Engineer: The target is a leucine-rich repeat-containing protein from the NPAAA clade, possibly just one domain: MYHLIVQDCPQLELLSDGSLPSNLKLLYLRNCSKLLASMKCALAAATSLFSLYIGEVDMESFPDEGLLPHSLNSLSITWCPNLKKLNHFGLCHLSCLTRLYLSSCPLLECLPEEGLPKSISTLQIWGNCPLLKHRFRKPNGEDWEKIHDIQCIIIDSDIIT

The starting nanobody is: QVQLVESGGGLVQPGGSLRLSCAASGSIDILSDLGWYRQAPGKQRELVAHINAFFIPPYADSVKGRFTISRDNAKNTVYLQMNSLKPEDTAVYYCNEESPSSTPTPSGRRRRDYSWGQGTQVTVSS

A model of the two together, with the target as the first chain:
């Protein structure tokens, strides 16, 4: 079982061999914006990747179409201060994605208009996400209809059924 | 499917400490999410802390700075160190393991499997 953790490497642009291990299961990237920006081909080819954590990245939308491998089951995005939108076209084909974790993304405005992939069964939102949390208020929140049938919704400590 | 057994609860004075343990009867997948939840009388169960293989997401605000979750994969055990305990921390504490499942829901959504322990009582009282 393989895992890779890269954190606090803001100037790092490439991994040493230019690719990810073929059996990589977990990738954790924190404060590595240049590396993430360079990884589109390597990440898309990571066909064993199960869990992706991305933190402290300077981006306004995520993920780009074709960035994430189809094997991905869990996506965690945290402390991305400029993230405003989740890109439907980067998510819609992730048929294995069951868990989405969003934390401390203060400018994240809403979920995609088209909703989340049908495969998602756990949605967790934590910390400073005021714009997104407002949209999930029952029953009149603008995004409540996009999530109400998800098996497990957790907002901060509150388990929403 | 693993069985989870919590231990380490008890009666403690305000300001005291307890360490909860959650032992699994089999291997816990390194890709699984593990968590501690609690339920006070008459209240809904709430998430206290969770952990995966390599990082700890934020704690609940009510316990931040006082509680620490940790994981020992070799022992198939997760811990909750609880310091500076307050009467409002009184609850039954549950361990949970969450992993993906191949079985879809009737609506076509994928499931995640949840395994729960029996709970351990923590009482903070003077």
């Amino acid at each position: 079982m393989y895992h890779l953790i890269v954190q606090d490497c803001p100037q790092l642009e490439l991994l040493s061999d230019g690719s990810l291990p073929s059996n990589l299961k977990l990738l954790y990237l924190r404060n590595c914006s240049k590396l993430l920006a360079s990884m589109k081909c390597a990440l898309a080819a990571a066909t064993s990747l199960f869990s992706l954590y991305i933190g402290e990245v300077d981006m306004e939308s995520f993920p780009d179409e074709g960035l994430l491998p189809h094997s991905l089951n869990s996506l965690s995005i945290t402390w991305c201060p400029n993230l405003k939108k989740l890109n439907h076209f980067g998510l819609c084909h992730l048929s294995c994605l069951t868990r989405l974790y969003l934390s401390s993304c203060p400018l994240l405005e809403c979920l995609p208009e088209e909703g989340l992939p049908k495969s998602i069964s756990t949605l967790q939102i934590w910390g400073n996400c005021p714009l997104l949390k407002h949209r999930f208020r029952k029953p009149n929140g603008e995004d409540w209809e996009k999530i109400h049938d998800i098996q497990c919704i957790i907002i901060d400590s509150d388990i929403i059924t | 499917q693993v069985q989870l057994v919590e231990s380490g609860g008890g009666l403690v004075q305000p300001g005291g400490s307890l360490r909860l343990s959650c032992a699994a009867s089999g291997s816990i997948d390194i890709l699984s999410d593990l968590g501690w939840y609690r339920q006070a009388p008459g209240k809904q169960r709430e998430l206290v802390a969770h952990i995966n293989a390599f990082f700890i997401p934020p704690y609940a605000d009510s316990v931040k700075g006082r509680f620490t979750i940790s994981r020992d994969n070799a022992k198939n055990t997760v811990y909750l160190q609880m310091n500076s305990l307050k009467p409002e921390d009184t609850a039954v504490y549950y361990c949970n393991e969450e992993s993906p499942s191949s079985t879809p829901t009737p609506s076509g959504r994928r499931r995640r499997d949840y395994s729960w322990g029996q709970g351990t009582q923590v009482t903070v009282s003077s």

Analyst: All structures and binding outcomes here are predictions, with no measured affinities behind them.

Engineer: Numbering each chain sequentially, take threonine in place of the binder's Ser101, a CDR3 residue without steady target contact. Is this variant predicted to bind less well than the start?

Analyst: No, better, and it becomes the working design. Thr101 makes no steady contact either, but binder Phe54 gains packing against target Leu27 and Ser51, so the benefit may be indirect.

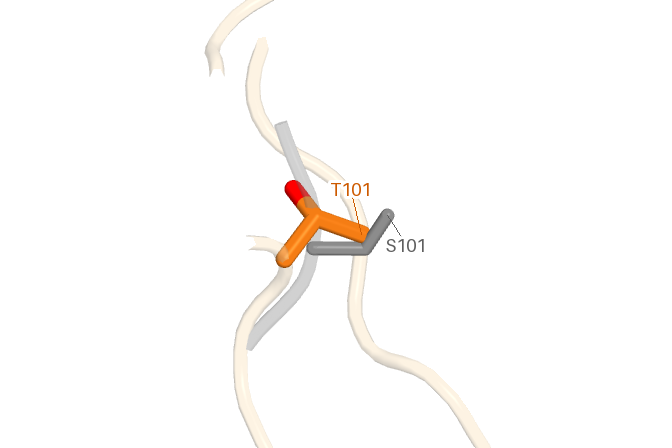
Threonine in place of Ser101, with old side chain gray and new orange; target residues, blue in close-ups, are too distant to appear. These views use one predicted model apiece and draw its polar contacts as dashes; the discussion ignores those that don't recur across predictions.

Engineer: Next come lysine in place of Glu98 and tyrosine in place of Arg111, both in CDR3. Glu98 salt-bridges target Arg99 and hydrogen-bonds to Thr122; Arg111 grazes target Thr98, Ser121 and Gln151. Say whether the pair hurts or helps predicted binding.

Analyst: It hurts badly, leaving no reliable pose. Lysine facing Arg99 would plausibly turn attraction into repulsion, though either substitution could be responsible.

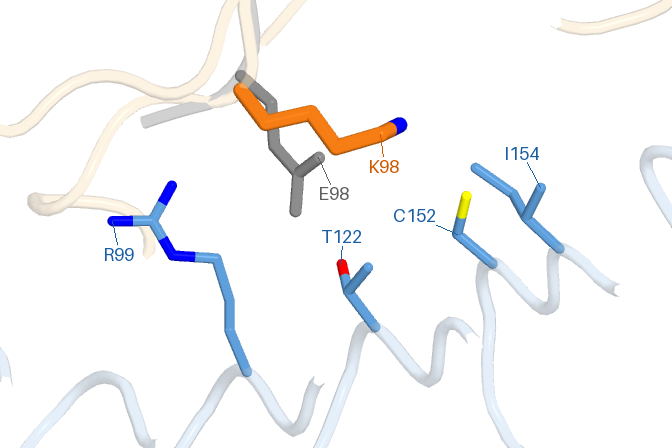
Lysine in place of Glu98, with target Arg99, Thr122, Cys152 and Ile154.

Engineer: Good or bad for predicted binding: serine in place of that lightly touching Arg111, alone?

Analyst: Bad. Serine still brushes target Ser121 and Gln151, but binder Arg109 loses its hydrogen bond to target Lys118's backbone. Arg111 may support the surrounding loop.

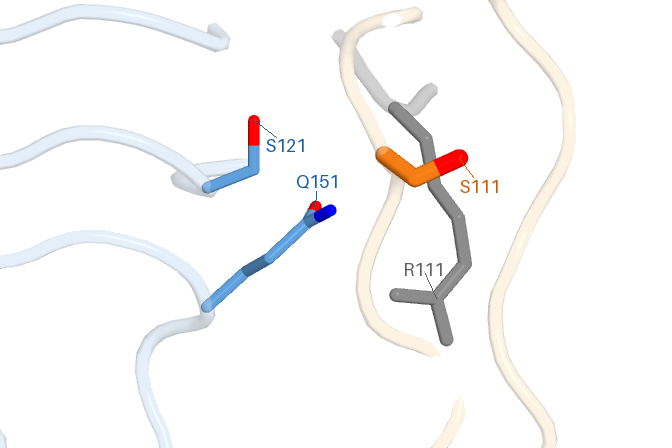
Serine in place of Arg111, with target Ser121 and Gln151.

Engineer: In CDR2, Tyr59 skims target Trp126. Does arginine in place of Tyr59 weaken modelled binding?

Analyst: No, it binds about as well, and the working design stays. Arginine salt-bridges target Glu56, but binder Arg112 loses contacts with target Asn73 and Arg99, perhaps cancelling the gain.

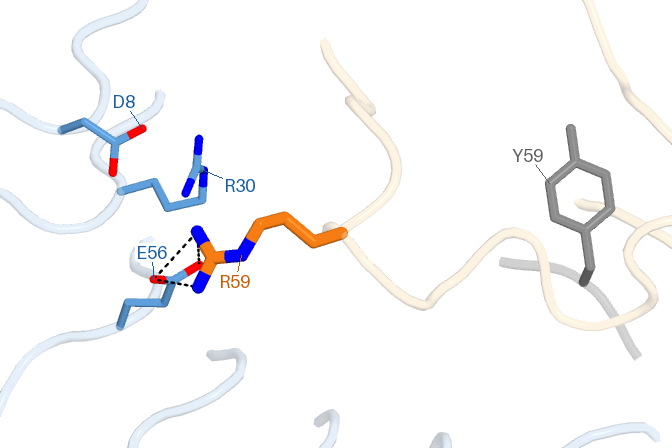
Arginine in place of Tyr59, old binder overlaid on the new pose, with target Asp8, Arg30 and Glu56.

Engineer: Phe54 in CDR2 rests against target Leu26, Leu27, Tyr28, Ser51 and Tyr53. Does tyrosine in place of Phe54 hurt or help in the model?

Analyst: Neither, so we keep phenylalanine. Tyrosine lies against target His3 and Leu26, while binder Phe55 picks up target Tyr53. This patch apparently accommodates either ring.

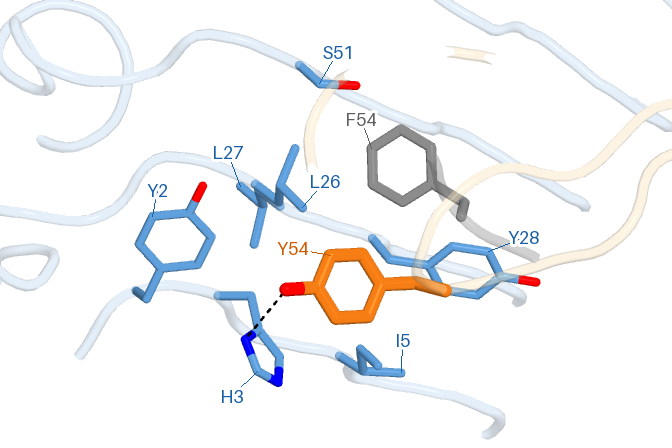
Tyrosine in place of Phe54, with target His3, Leu26, Leu27, Tyr28 and neighbors.

Engineer: Leu31 in CDR1 nestles against target Met1, Leu26 and Phe50. Is tryptophan in place of Leu31 expected to be good or bad for binding?

Analyst: Bad. It retains Leu26 and Phe50 and trades Met1 for Lys25, but nearby CDR2 loses contacts with target Leu27 and Tyr28. Its bulk may disturb the neighboring fit.

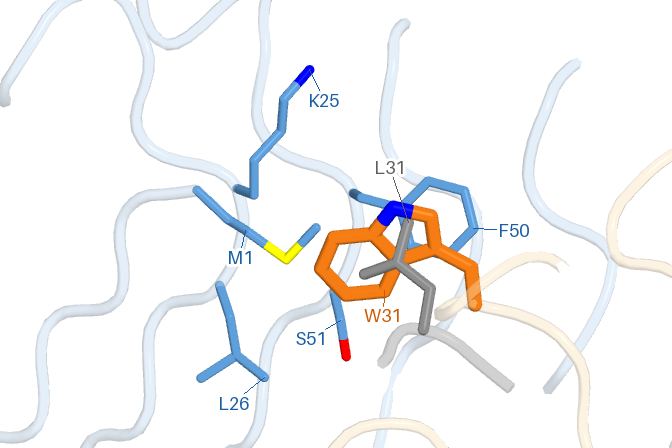
Tryptophan in place of Leu31, with target Met1, Lys25, Leu26, Phe50 and Ser51.

Engineer: Now combine glycine in place of Leu31 with phenylalanine in place of Tyr114. That CDR3 tyrosine hydrogen-bonds to target Thr122 and Ser121's backbone, and leans on Gln151 and Cys152. Is predicted binding weaker?

Analyst: Yes, weaker. Glycine only grazes target Phe50, and phenylalanine, lacking the hydroxyl, keeps the packing but loses the hydrogen bonds. Either loss could matter.

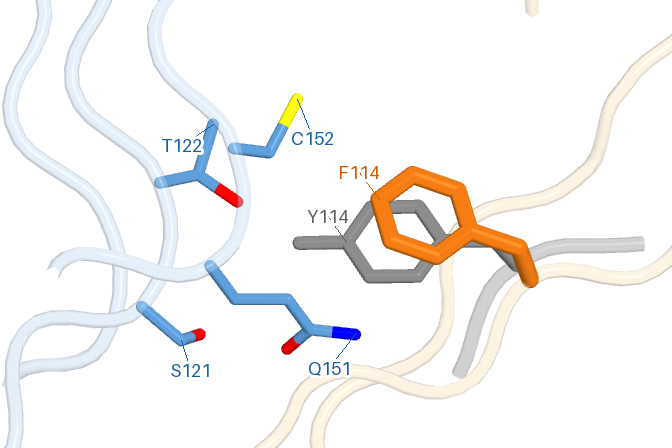
Phenylalanine in place of Tyr114, with target Ser121, Thr122, Gln151 and Cys152.

Engineer: Say whether methionine in place of Leu31, on that same hydrophobic patch, hurts or helps computed binding.

Analyst: Neither, and leucine stays. Methionine covers target Tyr2, Lys25, Leu26 and Phe50. A flexible, nonpolar chain of similar size seems an adequate stand-in.

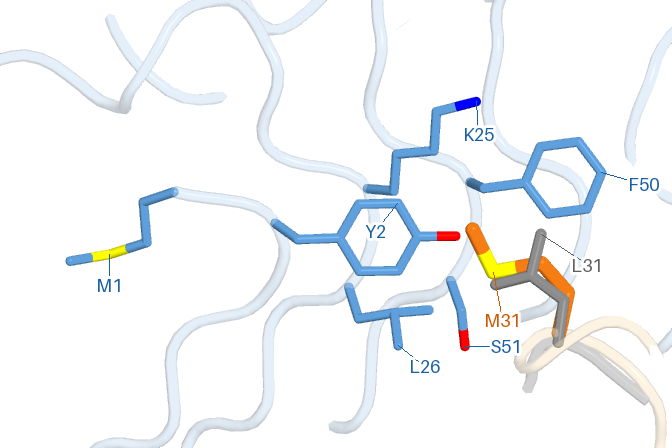
Methionine in place of Leu31, with target Leu26, Phe50 and neighbors.

Engineer: Consider phenylalanine in place of Pro58 with lysine in place of Arg110. Pro58 in CDR2 sits on target Trp126; Arg110 in CDR3 touches target Cys96 and makes a backbone hydrogen bond to Ser121. Good or bad for predicted binding?

Analyst: Bad. Phenylalanine meets target Tyr101 instead of Trp126, and lysine makes only glancing contacts. Both give up their anchors, so the blame can't be assigned.

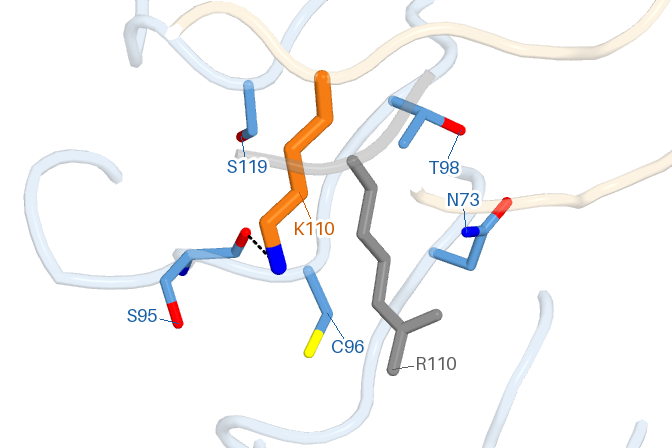
Lysine in place of Arg110, with target Ser95, Cys96, Thr98, Ser119 and Asn73.

Engineer: Back at the Met1, Leu26 and Phe50 patch, is isoleucine in place of Leu31 predicted to bind less well?

Analyst: Yes, less well. It keeps target Leu26 and Phe50, but Met1 goes, as does binder His50's hydrogen bond to target Arg99. Branching next to the backbone may fit poorly here.

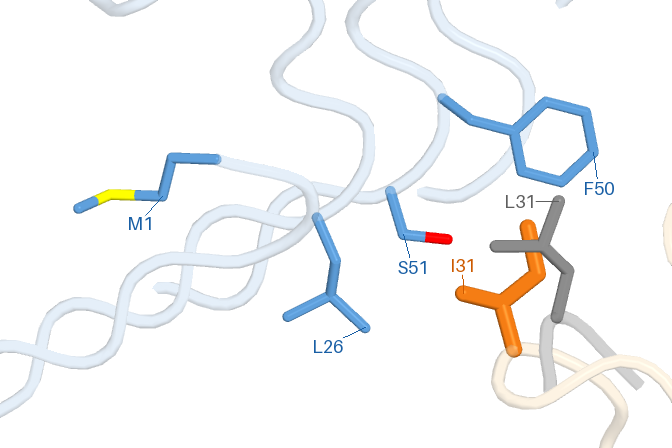
Isoleucine in place of Leu31, with target Met1, Leu26, Phe50 and Ser51.

Engineer: Does glycine in place of Leu31, by itself, hurt or help modelled binding?

Analyst: It hurts. Glycine holds no steady contact, suggesting this patch needs a side chain to cover it. Since glycine alone does harm, the earlier pairing can't tell us what Tyr114's hydroxyl is worth.

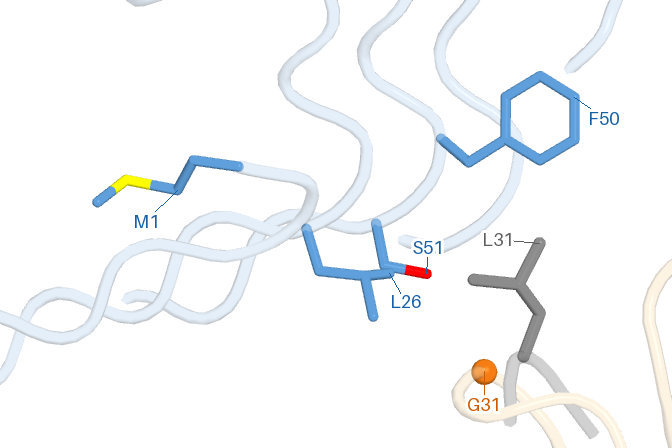
Glycine in place of Leu31, with target Met1, Leu26, Phe50 and Ser51.

Engineer: Pro104 in CDR3 has no lasting target contact. Good or bad in the prediction: valine in place of Pro104?

Analyst: Neither good nor bad, so proline remains. Valine also stays clear of the target, which may explain the tolerance.

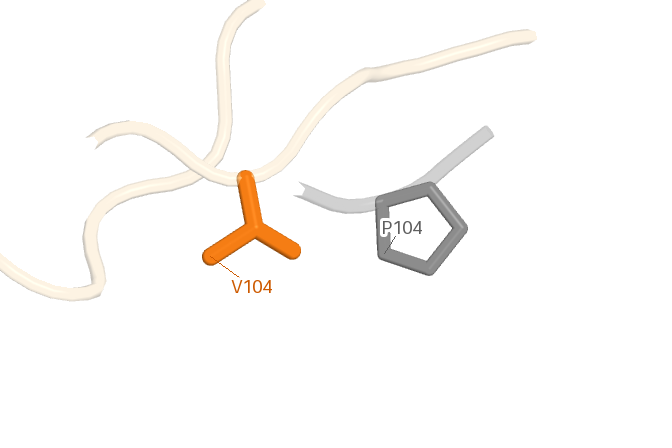
Valine in place of Pro104, old binder overlaid on the new pose, with no target residue close enough to draw.

Engineer: Gly108 in CDR3 likewise lacks steady contact. Is glutamine in place of Gly108 expected to weaken binding?

Analyst: Yes, greatly. Glutamine gains no contact, while the binder loses its packing on target Met1 and His50's bond to target Arg99. That hardly explains so large a drop; perhaps the loop needs a bend that favors glycine.

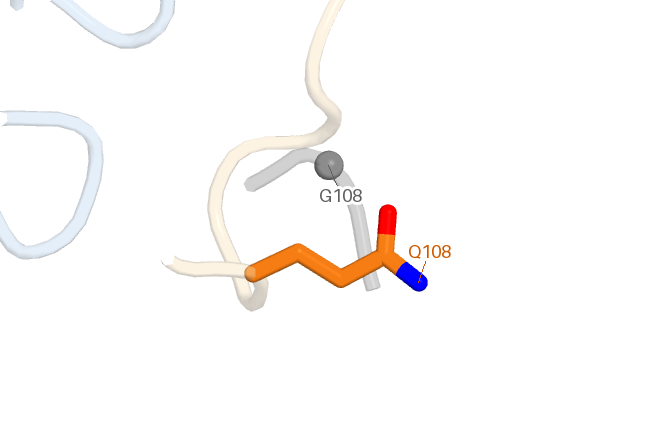
Glutamine in place of Gly108, old binder overlaid on the new pose, with no target residue close enough to draw.

Engineer: Pair isoleucine in place of Leu31 with lysine in place of Arg110, changing the residues on target Phe50 and Cys96. Say whether that hurts or helps predicted binding.

Analyst: It hurts, although lysine now makes backbone hydrogen bonds with target Ser95, Ser119 and Ser121. Isoleucine again misses Met1 and is unfavorable alone, so lysine's own effect remains unknown.

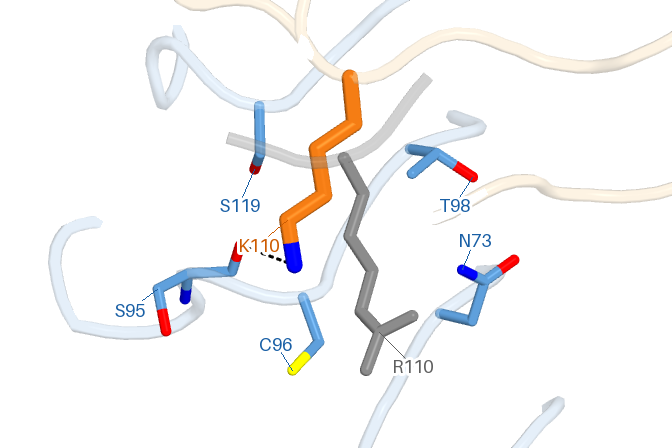
Lysine in place of Arg110, with target Asn73, Ser95, Cys96, Thr98 and Ser119.

Engineer: Ala53 in CDR2 touches target Leu26. Good or bad for computed binding: glycine in place of Ala53?

Analyst: Bad. That contact disappears, and neighboring Phe54 slips off target Leu27 and Tyr28. Removing the methyl group probably costs packing and loosens the loop.

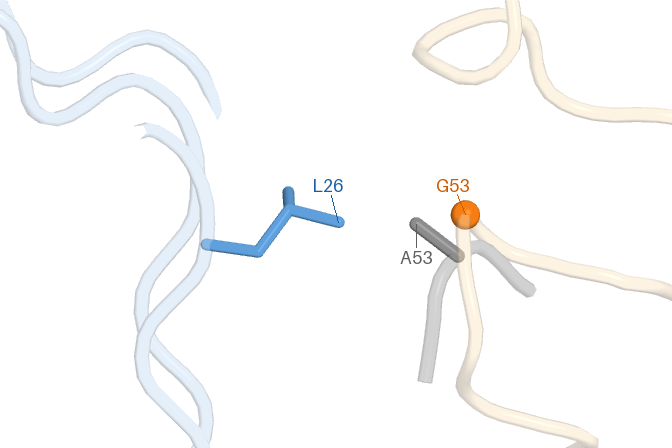
Glycine in place of Ala53, with target Leu26.

Engineer: Ile30 in CDR1 lies against target Met1. Is proline in place of Ile30 predicted to bind less well?

Analyst: No, far better, and this becomes the working design. Proline makes no steady contact, so contacts don't explain the gain. Its ring may hold CDR1 in a shape suited to binding.

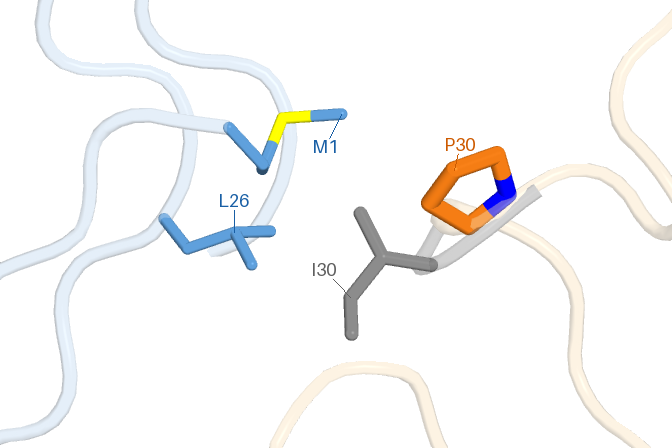
Proline in place of Ile30, with target Met1 and Leu26.

Engineer: Does glutamine in place of that free-standing Pro30 hurt or help in the model?

Analyst: It hurts. Glutamine finds no steady partner either, and binder Arg109 stops packing on target Lys118. The result fits the idea that proline's rigidity matters.

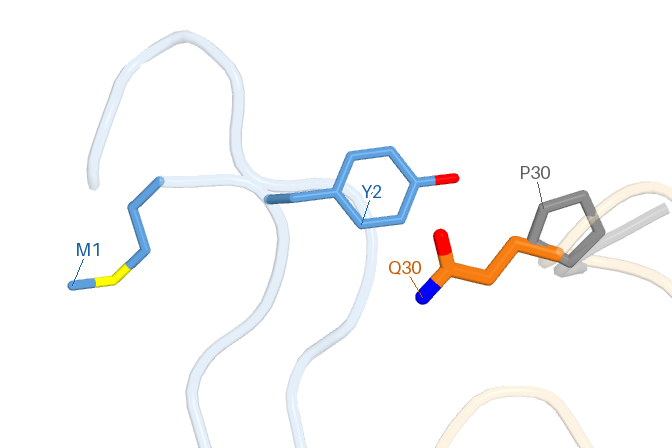
Glutamine in place of Pro30, with target Met1 and Tyr2.

Engineer: Take proline in place of Ala53 with leucine in place of Pro58, where the old residues touch target Leu26 and Trp126, respectively. Good or bad for predicted binding?

Analyst: Good, and both are kept. Pro53 retains Leu26, while Leu58 holds Trp126 and also reaches target Tyr101. A stiffer loop or wider hydrophobic coverage could be responsible; neither substitution is isolated.

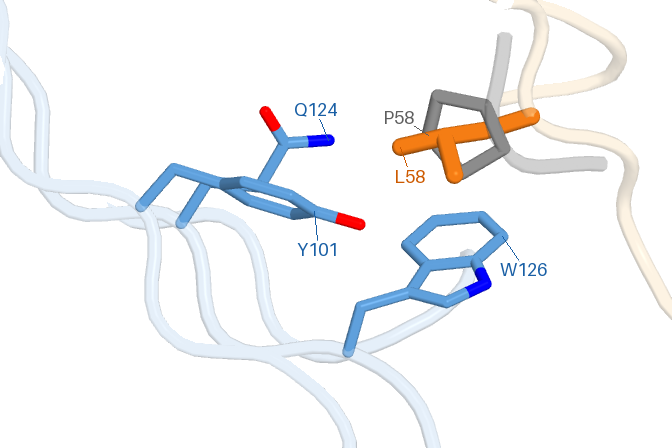
Leucine in place of Pro58, with target Tyr101, Gln124 and Trp126.

Engineer: Which design comes out best overall?

Analyst: That one, carrying Pro30, Pro53, Leu58 and Thr101. It is predicted to bind far better than the start, with a confidently modelled interface: QVQLVESGGGLVQPGGSLRLSCAASGSIDPLSDLGWYRQAPGKQRELVAHINPFFIPLYADSVKGRFTISRDNAKNTVYLQMNSLKPEDTAVYYCNEESPTSTPTPSGRRRRDYSWGQGTQVTVSS

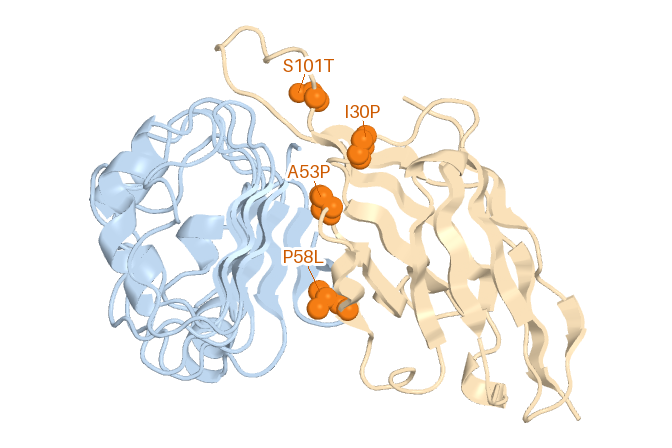
The final complex, target pale blue and binder pale orange, with side chains differing from the start as orange spheres.

Engineer: What does this target want from a binder?

Analyst: The predictions favor nonpolar cover for its Leu26, Tyr28 and Phe50 region: leucine or methionine at binder position 31, an aromatic ring at 54, and proline at 53 together with leucine at 58, which spans target Tyr101 and Trp126. Framework Tyr37, Arg45 and Leu47 add contacts around target Ser157 and Ile159.

In the modelled polar contacts, binder Asp33 and Glu98 offer negative charge to target Arg99, while Arg112 hydrogen-bonds to target Asn73 and Thr98, and Tyr114 to Ser121 and Thr122, though their individual contributions are unresolved.

The predictions also favor residues that may shape the loops: Pro30, Thr101, Gly108 and Arg111. They argue against glycine at 31 or 53, tryptophan or isoleucine at 31, glutamine at 30 or 108, serine at 111, and lysine at 98 combined with tyrosine at 111.